A binder for the flagellar P-ring formation chaperone FlgA from Brevundimonas has to cover a surface where greasy side chains lie close to acids, amides and a long basic side chain. Burying the nonpolar groups is favorable, but any polar group buried with them gives up its water and needs a new partner. The binder here is a nanobody, numbered sequentially along its chain, as is the target. All structures are computer models of the complex, and every binding outcome is a prediction drawn from them, with nothing measured.

Target: GMSARRALRAGQAISLRDLTTPVVIARNDMVEVLYQDNGIELTITGRAQRQAAVGEVVQVMNLQSNRTIEAVAVAPGRALAGPAALAMRTP

Starting nanobody: QVQLQESGGGLVQAGGSLRLSCAASGSISGILMMGWYRQAPGKLRELVAAILLYNKLYYADSVKGRFTISRDNAKNTVYLQMNSLKAEDTAVYYCNAIYDSDEGILSYWGQGTQVTVSS

This is the structural model for those sequences.
């Protein structure tokens, strides 16, 4: 599911189905994750376990601990984690 | 660095409306998300509404249909239109921006604006 919709925006009427959010994280990308929970903020870097478009959940593995965190993709190589971020995920 | 200034809070009767504004200044090209949180006395701060890249919008279930978040990119300002206000909406409302910098992801918070809904 990539950005085929970029070609459709030029000179055409826009429908919600034509506005696919672009994939910004590829499987195995190194991703920086900002974790936010009730005043606690910290960052980790890890390896994405799947591709994700903005708003989609991606599992990010911390290579030192081998633990994964659920995060929501927000930009190329960037994701947010924590309860508020996960509430923003698209189904 | 980014500075956030909230405005528009105040006292309003139940059923009324308020419009909150959050103006961002500084380098704005790296903003990934802007959103509104609220915190009532004795409660944890909760996310109310947010705008992510590509106009992805989020609303908490408690405010869907009553609150609308919008962004004016020319003014680097995010608005929260709050309609049909209820006593339960009484809280300090905080603007939050998530910013992508050369040093990584950063988070900025405003100082907050009080919204009080009276019956």
């Amino acid at each position: 599911g990539m950005s085929a919709r970029r070609a459709l925006r030029a000179g055409q009427a826009i429908s919600l189905r034509d506005l696919t959010t672009p994939v910004v994280i590829a499987r195995n990308d190194m991703v920086e994750v900002l974790y936010q929970d009730n005043g606690i903020e910290l960052t980790i870097t890890g390896r994405a376990q799947r591709q994700a478009a903005v708003g989609e959940v991606v599992q990010v593995m911390n290579l030192q601990s081998n633990r994964t965190i659920e995060a929501v993709a927000v930009a190329p190589g960037r994701a947010l984690a924590g309860p508020a971020a996960l509430a923003m995920r698209t189904p | 660095q980014v500075q956030l200034q909230e405005s528009g809070g105040g006292l309003v009767q139940a059923g009324g409306s308020l419009r909150l504004s959050c103006a961002a200044s500084g380098s704005i090209s790296g903003i990934l998300m802007m959103g509104w949180y609220r915190q009532a006395p004795g409660k944890l701060r909760e996310l109310v509404a947010a705008i992510l890249l590509y106009n992805k919008l989020y609303y908490a279930d408690s405010v869907k249909g009553r609150f609308t978040i919008s962004r004016d990119n020319a003014k680097n300002t995010v608005y929260l239109q709050m309609n049909s206000l209820k006593a339960e909406d009484t809280a300090v409302y905080y603007c939050n921006a998530i910013y992508d910098s050369d040093e990584g992801i950063l988070s900025y918070w405003g100082q907050g604006t009080q919204v009080t809904v009276s019956s």

In the starting model, the nanobody's CDR3 lies against target strands bearing Glu32, Leu34, Gln36, Glu41, Arg78 and Leu80. CDR1, CDR2 and framework residues meet target Ala75 and the helical residues Ala84, Ala87 and Met88, and CDR2 also reaches target Thr21, Pro22 and Val54. Every replacement below is in the nanobody, and each mutant is compared with the parent sequence, meaning the best design up to that point.

The first mutant combines tyrosine 54 to valine in CDR2 with isoleucine 105 to aspartate in CDR3, and it is expected to be a much weaker binder. In the parent, Tyr54 rests on target Thr21, Pro22 and Val54, while Ile105 lies against target Glu32, Leu34 and Arg78 and makes a backbone hydrogen bond to that glutamate. The mutant has no reliable pose. A lost aromatic surface or an acid placed beside an acid could each be responsible.

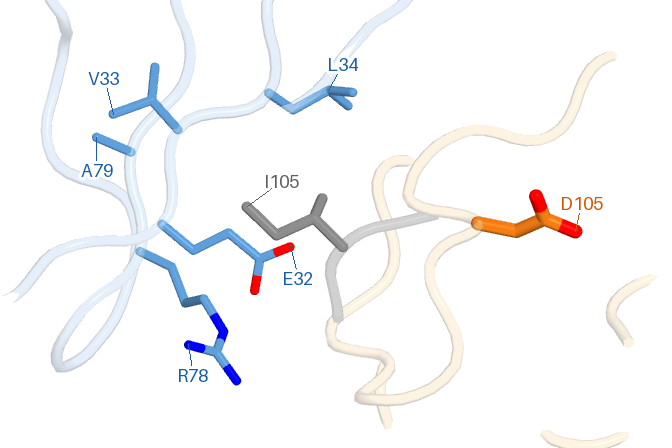
Isoleucine 105 to aspartate, overlaid on the parent pose near target Glu32, Leu34 and Arg78, with the old side chain gray, the new one orange and target residues blue. Throughout, dashed lines are the polar contacts of just the one model drawn; the text goes by what most predictions agree on, which may be fewer bonds.

Changing aspartate 100 to asparagine and glycine 104 to leucine, both in CDR3, is expected to hurt. Binder Asp100 forms a salt bridge with target Arg78, which a neutral amide cannot reproduce, and Gly104 only grazes target Glu32. Loss of the charge pair is a plausible cause, but the mutant cannot be placed with confidence and the two effects are not separable.

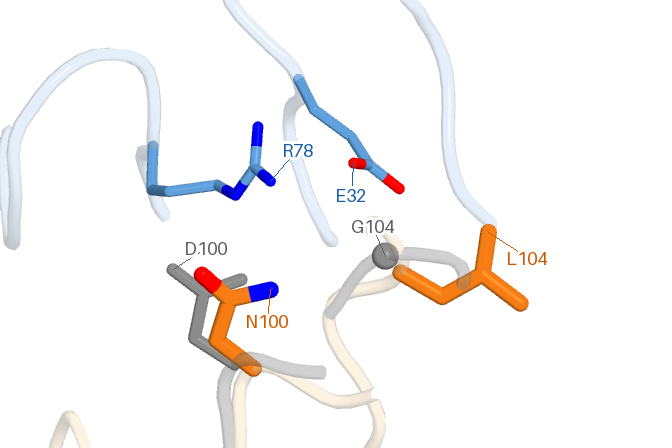
Aspartate 100 to asparagine and glycine 104 to leucine, overlaid on the parent pose near target Glu32 and Arg78.

Serine 107 to leucine, in CDR3, gives what is expected to be a weaker binder. The serine hydrogen-bonds to target Gln36 and Glu41, whereas leucine merely presses against them and target Leu34. Binder Trp109 also loses its hydrogen bond to target Glu41, and binder Tyr37 leaves target Ala84. The added packing apparently does not repay the loss of polar partners.

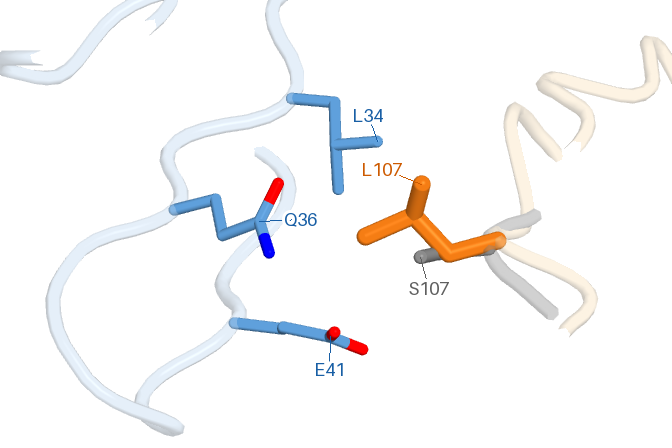
Serine 107 to leucine, with target Leu34, Gln36 and Glu41.

In CDR2, leucine 52 to threonine is expected to hurt severely. The leucine sits against target Val54, and with threonine no dependable pose emerges. A short side chain branched next to the backbone may fit this loop poorly, although one lost contact hardly explains so large an effect.

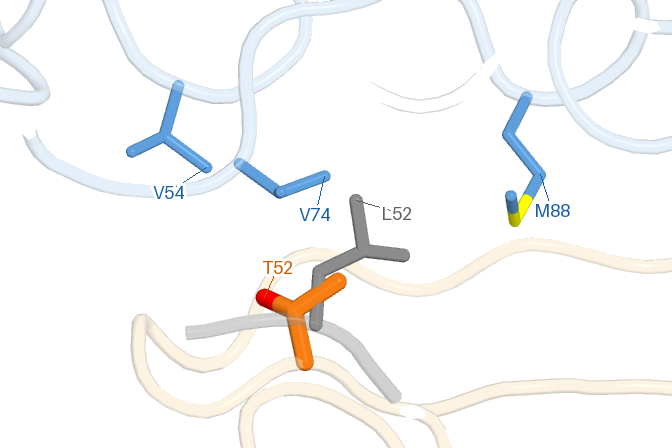
Leucine 52 to threonine, overlaid on the parent pose near target Val54, Val74 and Met88.

Tyrosine 58 to tryptophan in CDR2, paired with serine 107 to asparagine, is expected to leave binding about the same. Tryptophan keeps the tyrosine's contacts with target Ala87 and Met88 and adds a hydrogen bond to the Ala87 backbone. Asparagine preserves the bonds to target Gln36 and Glu41 and also touches Leu34. Both seem to conserve the existing chemistry, and with no net gain the parent is retained.

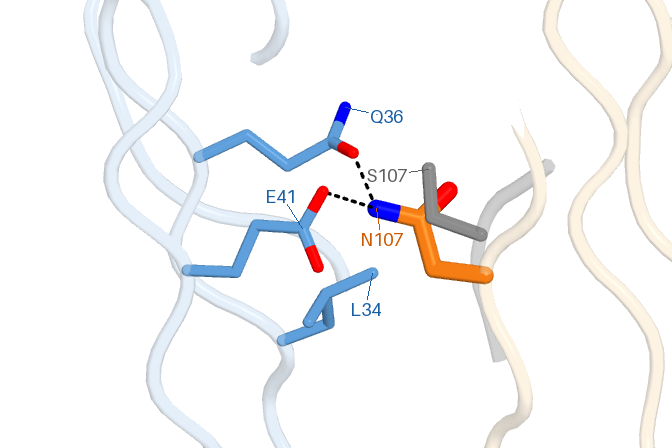
Serine 107 to asparagine, with target Leu34, Gln36 and Glu41.

With serine 107 to isoleucine, the nanobody is expected to be a weaker binder. Isoleucine contacts target Leu34 and Glu41 but forms neither of the serine's hydrogen bonds. The agreement with the leucine mutant suggests that this position needs a polar group.

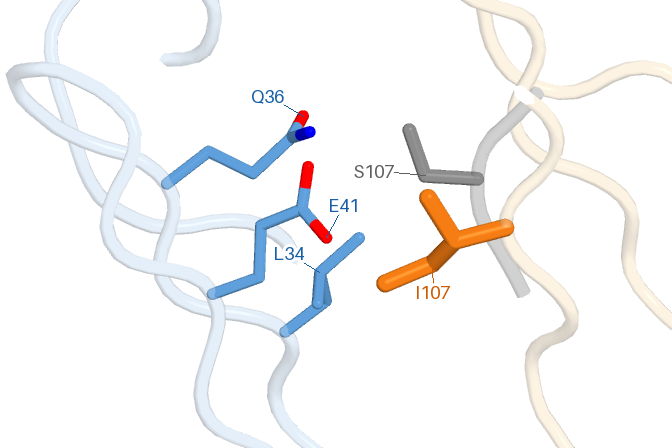
Serine 107 to isoleucine, with target Leu34, Gln36 and Glu41.

The replacement of isoleucine 98 by arginine in CDR3 is expected to hurt greatly. The isoleucine nestles against target Leu34 and Leu80, and the mutant has no trustworthy pose. Two leucines offer nothing to offset the cost of stripping water from a charged group, which is the likely difficulty.

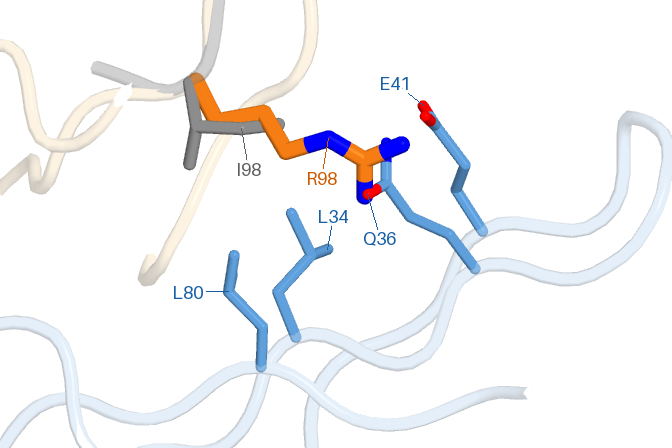
Isoleucine 98 to arginine, overlaid on the parent pose near target Leu34, Gln36, Glu41 and Leu80.

Leucine 52 to asparagine is expected to help. The pose shifts, and position 52 leaves target Val54 to hydrogen-bond with the backbone of target Ala87 and lie against Met88. Binder Tyr37 gains a hydrogen bond to target Gln36, as does the backbone of binder Ser101 to target Arg78. In exchange, binder Tyr37, Leu47 and Leu53 lose their packing on target Ala84, Met88 and Ala75, respectively. Given the threonine result, polarity alone seems insufficient, and the reach and geometry of the amide probably matter. This mutant becomes the parent sequence.

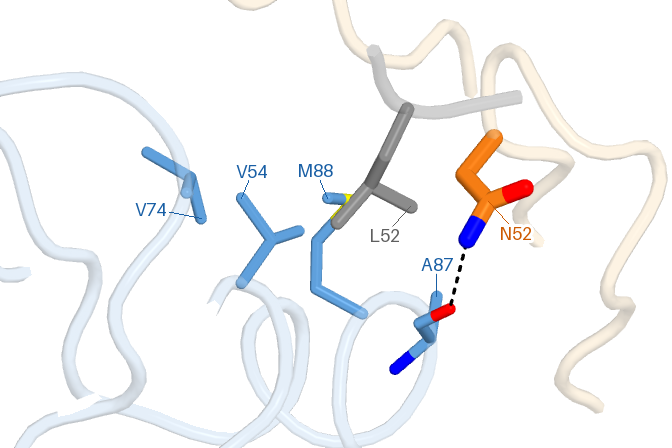
Leucine 52 to asparagine, with target Val54, Val74, Ala87 and Met88.

Lysine 56 to isoleucine, in CDR2, is expected to hurt. In the shifted pose the lysine hydrogen-bonds to the backbone of target Arg89, whereas isoleucine only brushes target Ala87, Arg89 and Thr90. Binder Trp109 gains packing on target Glu41, but this apparently cannot make up for the missing donor.

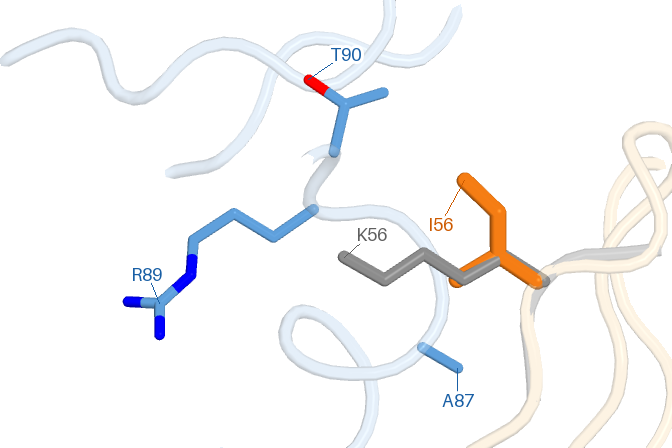
Lysine 56 to isoleucine, with the parent overlaid on the new pose near target Ala87, Arg89 and Thr90.

For glycine 104 to tyrosine, little change in binding is expected. The ring settles on target Glu32, which glycine scarcely reaches, and binder Ile105 gains contact with target Val74. A backbone hydrogen bond to target Arg78 passes from binder Ser101 to Asp102. However, Ile105 loses its backbone bond to target Glu32, and binder Ile98 parts from target Leu34. Gains and losses appear to cancel, and the parent stands.

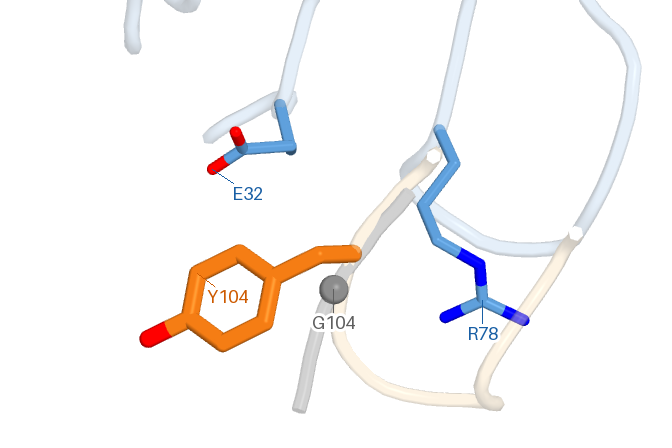
Glycine 104 to tyrosine, with target Glu32 and Arg78.

The mutant carrying isoleucine 105 to valine is expected to be a weaker binder. Valine still meets target Leu34 and Arg78, but both the packing and the backbone bond to target Glu32 disappear. Binder Ile98 also loses target Leu34, suggesting that one carbon fewer loosens the whole nonpolar cluster.

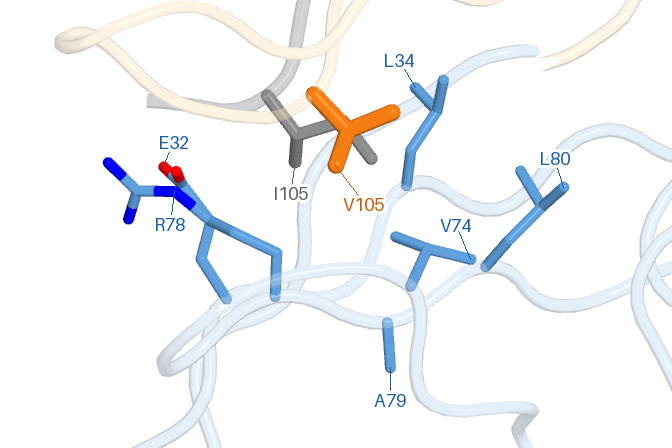
Isoleucine 105 to valine, with target Glu32, Leu34, Val74, Arg78 and Leu80.

Isoleucine 98 to glutamate is expected to give a far weaker binder. No convincing pose remains once a carboxylate replaces the hydrocarbon facing target Leu34 and Leu80. Since arginine fares similarly, the patch seems to reject charge of either sign.

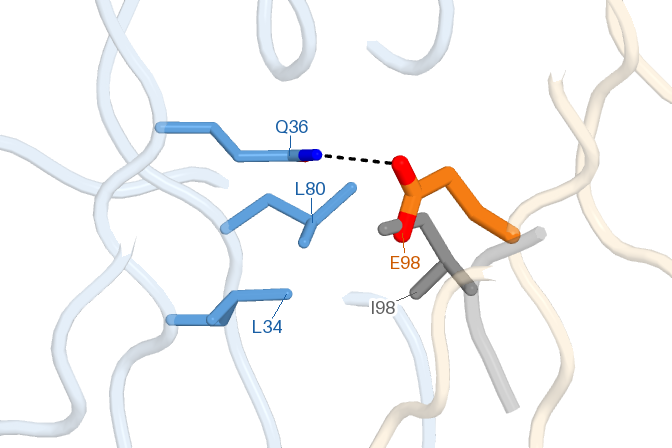
Isoleucine 98 to glutamate, with target Leu34, Gln36 and Leu80.

Together, asparagine 96 to glycine and isoleucine 98 to valine, both in CDR3, are expected to hurt. The asparagine's slight contact with target Gln36 vanishes, and valine reaches target Leu80 but no longer Leu34. Binder Ser107 also loses its hydrogen bond to target Gln36. Both replacements remove atoms from the same area, so either may leave it underfilled.

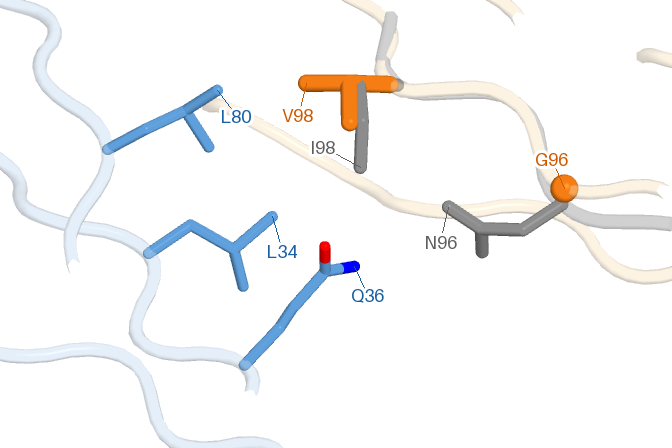
Asparagine 96 to glycine and isoleucine 98 to valine, with target Leu34, Gln36 and Leu80.

Combining lysine 56 to arginine with serine 107 to aspartate is expected to hurt badly. The parent residues hydrogen-bond to the target Arg89 backbone and to target Gln36 and Glu41, respectively, and the mutant finds no well-defined pose. Arginine keeps the charge and donor capacity of lysine, while aspartate would confront target Glu41 with a like charge. The aspartate is therefore the likelier cause, though it is not tested alone.

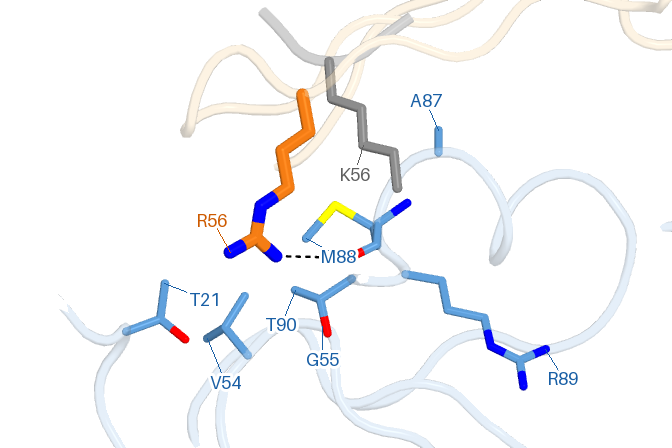
Lysine 56 to arginine, with target Val54, Ala87, Met88, Arg89 and Thr90.

Isoleucine 105 to leucine yields what is expected to be a stronger binder. Leucine keeps target Leu34 and Arg78 and extends to Val74, and the backbone of binder Asp102 gains a hydrogen bond to target Arg78. Position 105 gives up its contacts with target Glu32, and binder Trp109 its bond to target Glu41. Because valine also loses the glutamate contacts, the advantage probably lies in leucine's more distant branch point, which reaches further across the nonpolar surface. The replacement is carried forward.

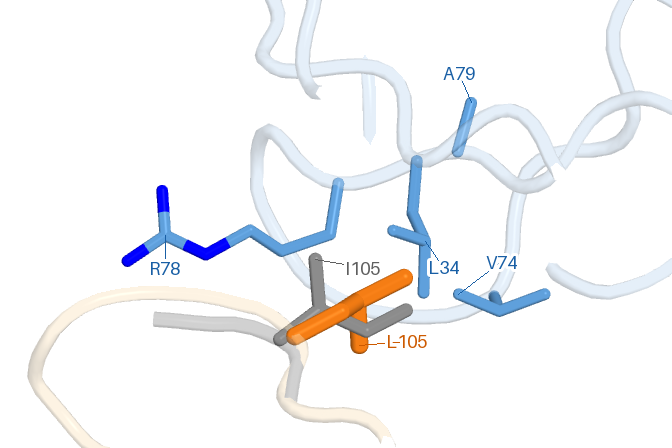
Isoleucine 105 to leucine, with the parent overlaid on the new pose near target Leu34, Val74, Arg78 and Ala79.

Lysine 56 to arginine, now paired with glycine 104 to serine, is expected to help. In the current parent, the lysine bonds to the backbones of target Leu86 and Arg89 and lies against Ala87, and arginine keeps the Arg89 bond. Serine turns a marginal contact with target Glu32 into a hydrogen bond. Binder Leu105 adds target Ala79, and binder Trp109 recovers its bond to target Glu41. The serine hydroxyl is an appealing explanation, but neither replacement is isolated, and both enter the parent sequence.

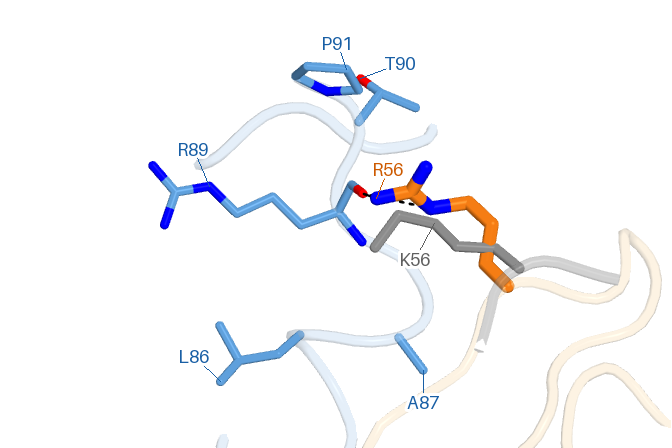
Lysine 56 to arginine, with target Leu86, Ala87, Arg89, Thr90 and Pro91.

With methionine 33 to valine in CDR1 and leucine 53 to tyrosine in CDR2, the nanobody is expected to be a stronger binder. Methionine spans target Ala84, Ala87 and Met88, and valine retains only Met88. Tyrosine leans on that same target methionine, which leucine hardly touches, and binder Asn52 gains packing on target Ala87. The pair may enclose the end of the helix more snugly, and both replacements are kept.

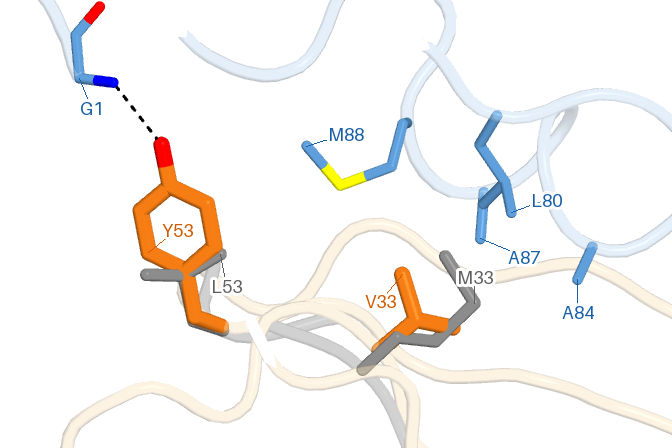
Methionine 33 to valine and leucine 53 to tyrosine, with target Ala84, Ala87 and Met88.

A CDR1 mutant with leucine 32 to isoleucine and valine 33 to proline is expected to be a much weaker binder. Isoleucine keeps target Val74 and adds Met88, and proline touches target Met88 as valine does. These contacts do not explain the result. Proline removes a backbone donor and restricts the chain, so strain within the nanobody is one possibility.

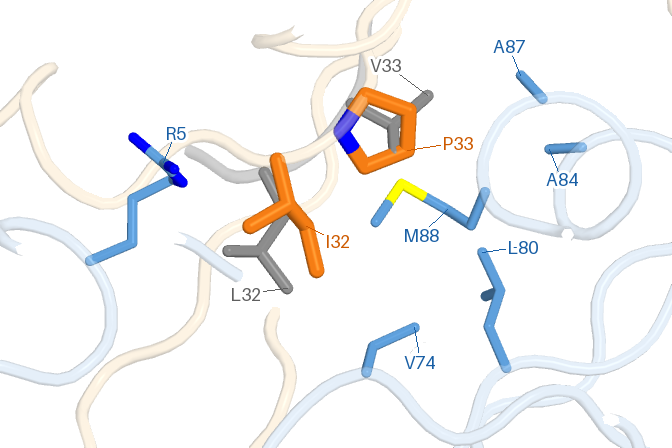
Leucine 32 to isoleucine and valine 33 to proline, with target Val74, Leu80 and Met88.

Glutamate 103 to lysine, in CDR3, is expected to make no appreciable difference. Either side chain only skims target Glu32 and Arg78, so the reversed charge probably stays in water. The replacement is not adopted.

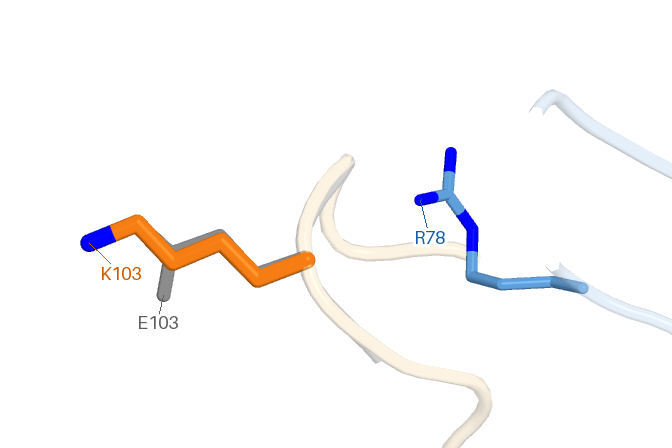
Glutamate 103 to lysine, with target Arg78.

The best design overall carries Val33, Asn52, Tyr53, Arg56, Ser104 and Leu105. It is expected to be a far stronger binder than the starting nanobody, and its interface is modeled with confidence.

Final nanobody: QVQLQESGGGLVQAGGSLRLSCAASGSISGILVMGWYRQAPGKLRELVAAINYYNRLYYADSVKGRFTISRDNAKNTVYLQMNSLKAEDTAVYYCNAIYDSDESLLSYWGQGTQVTVSS

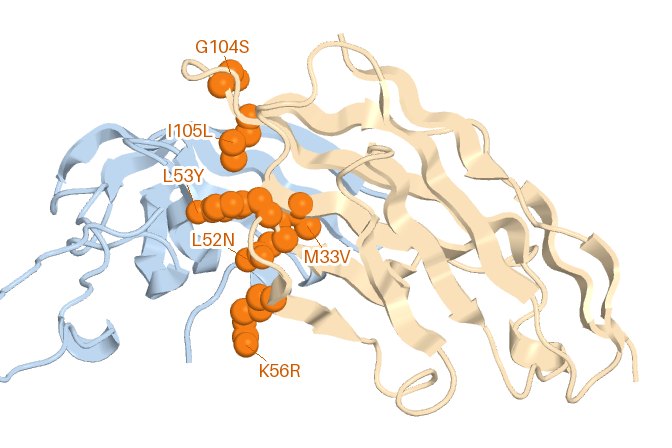
The whole final complex, with the target pale blue, the nanobody pale orange and side chains that differ from the start as orange spheres.

The predictions favor a nonpolar center ringed by matched polar groups. Binder positions 98 and 105 carry that center, with isoleucine on target Leu34 and Leu80 and leucine reaching across target Leu34, Val74, Arg78 and Ala79. Around it, they favor a small neutral donor at binder 107 for target Gln36 and Glu41. The best model also uses binder Asp100 to pair with target Arg78 and binder Ser104 to bond with target Glu32, although neither is tested alone. At the target helix, the preferred arrangement has asparagine at binder 52 and a long basic donor at 56 bonding to the backbone of target Ala87 and Arg89, while binder Val33 and Tyr53 cover target Met88. Binder position 103 appears indifferent to the sign of its charge. The predictions argue against charge at binder 98, valine at 105, threonine at 52 and purely nonpolar side chains at 56 or 107. On the evidence of paired replacements only, they also caution against aspartate at 105 or 107, valine at 98 and proline at 33.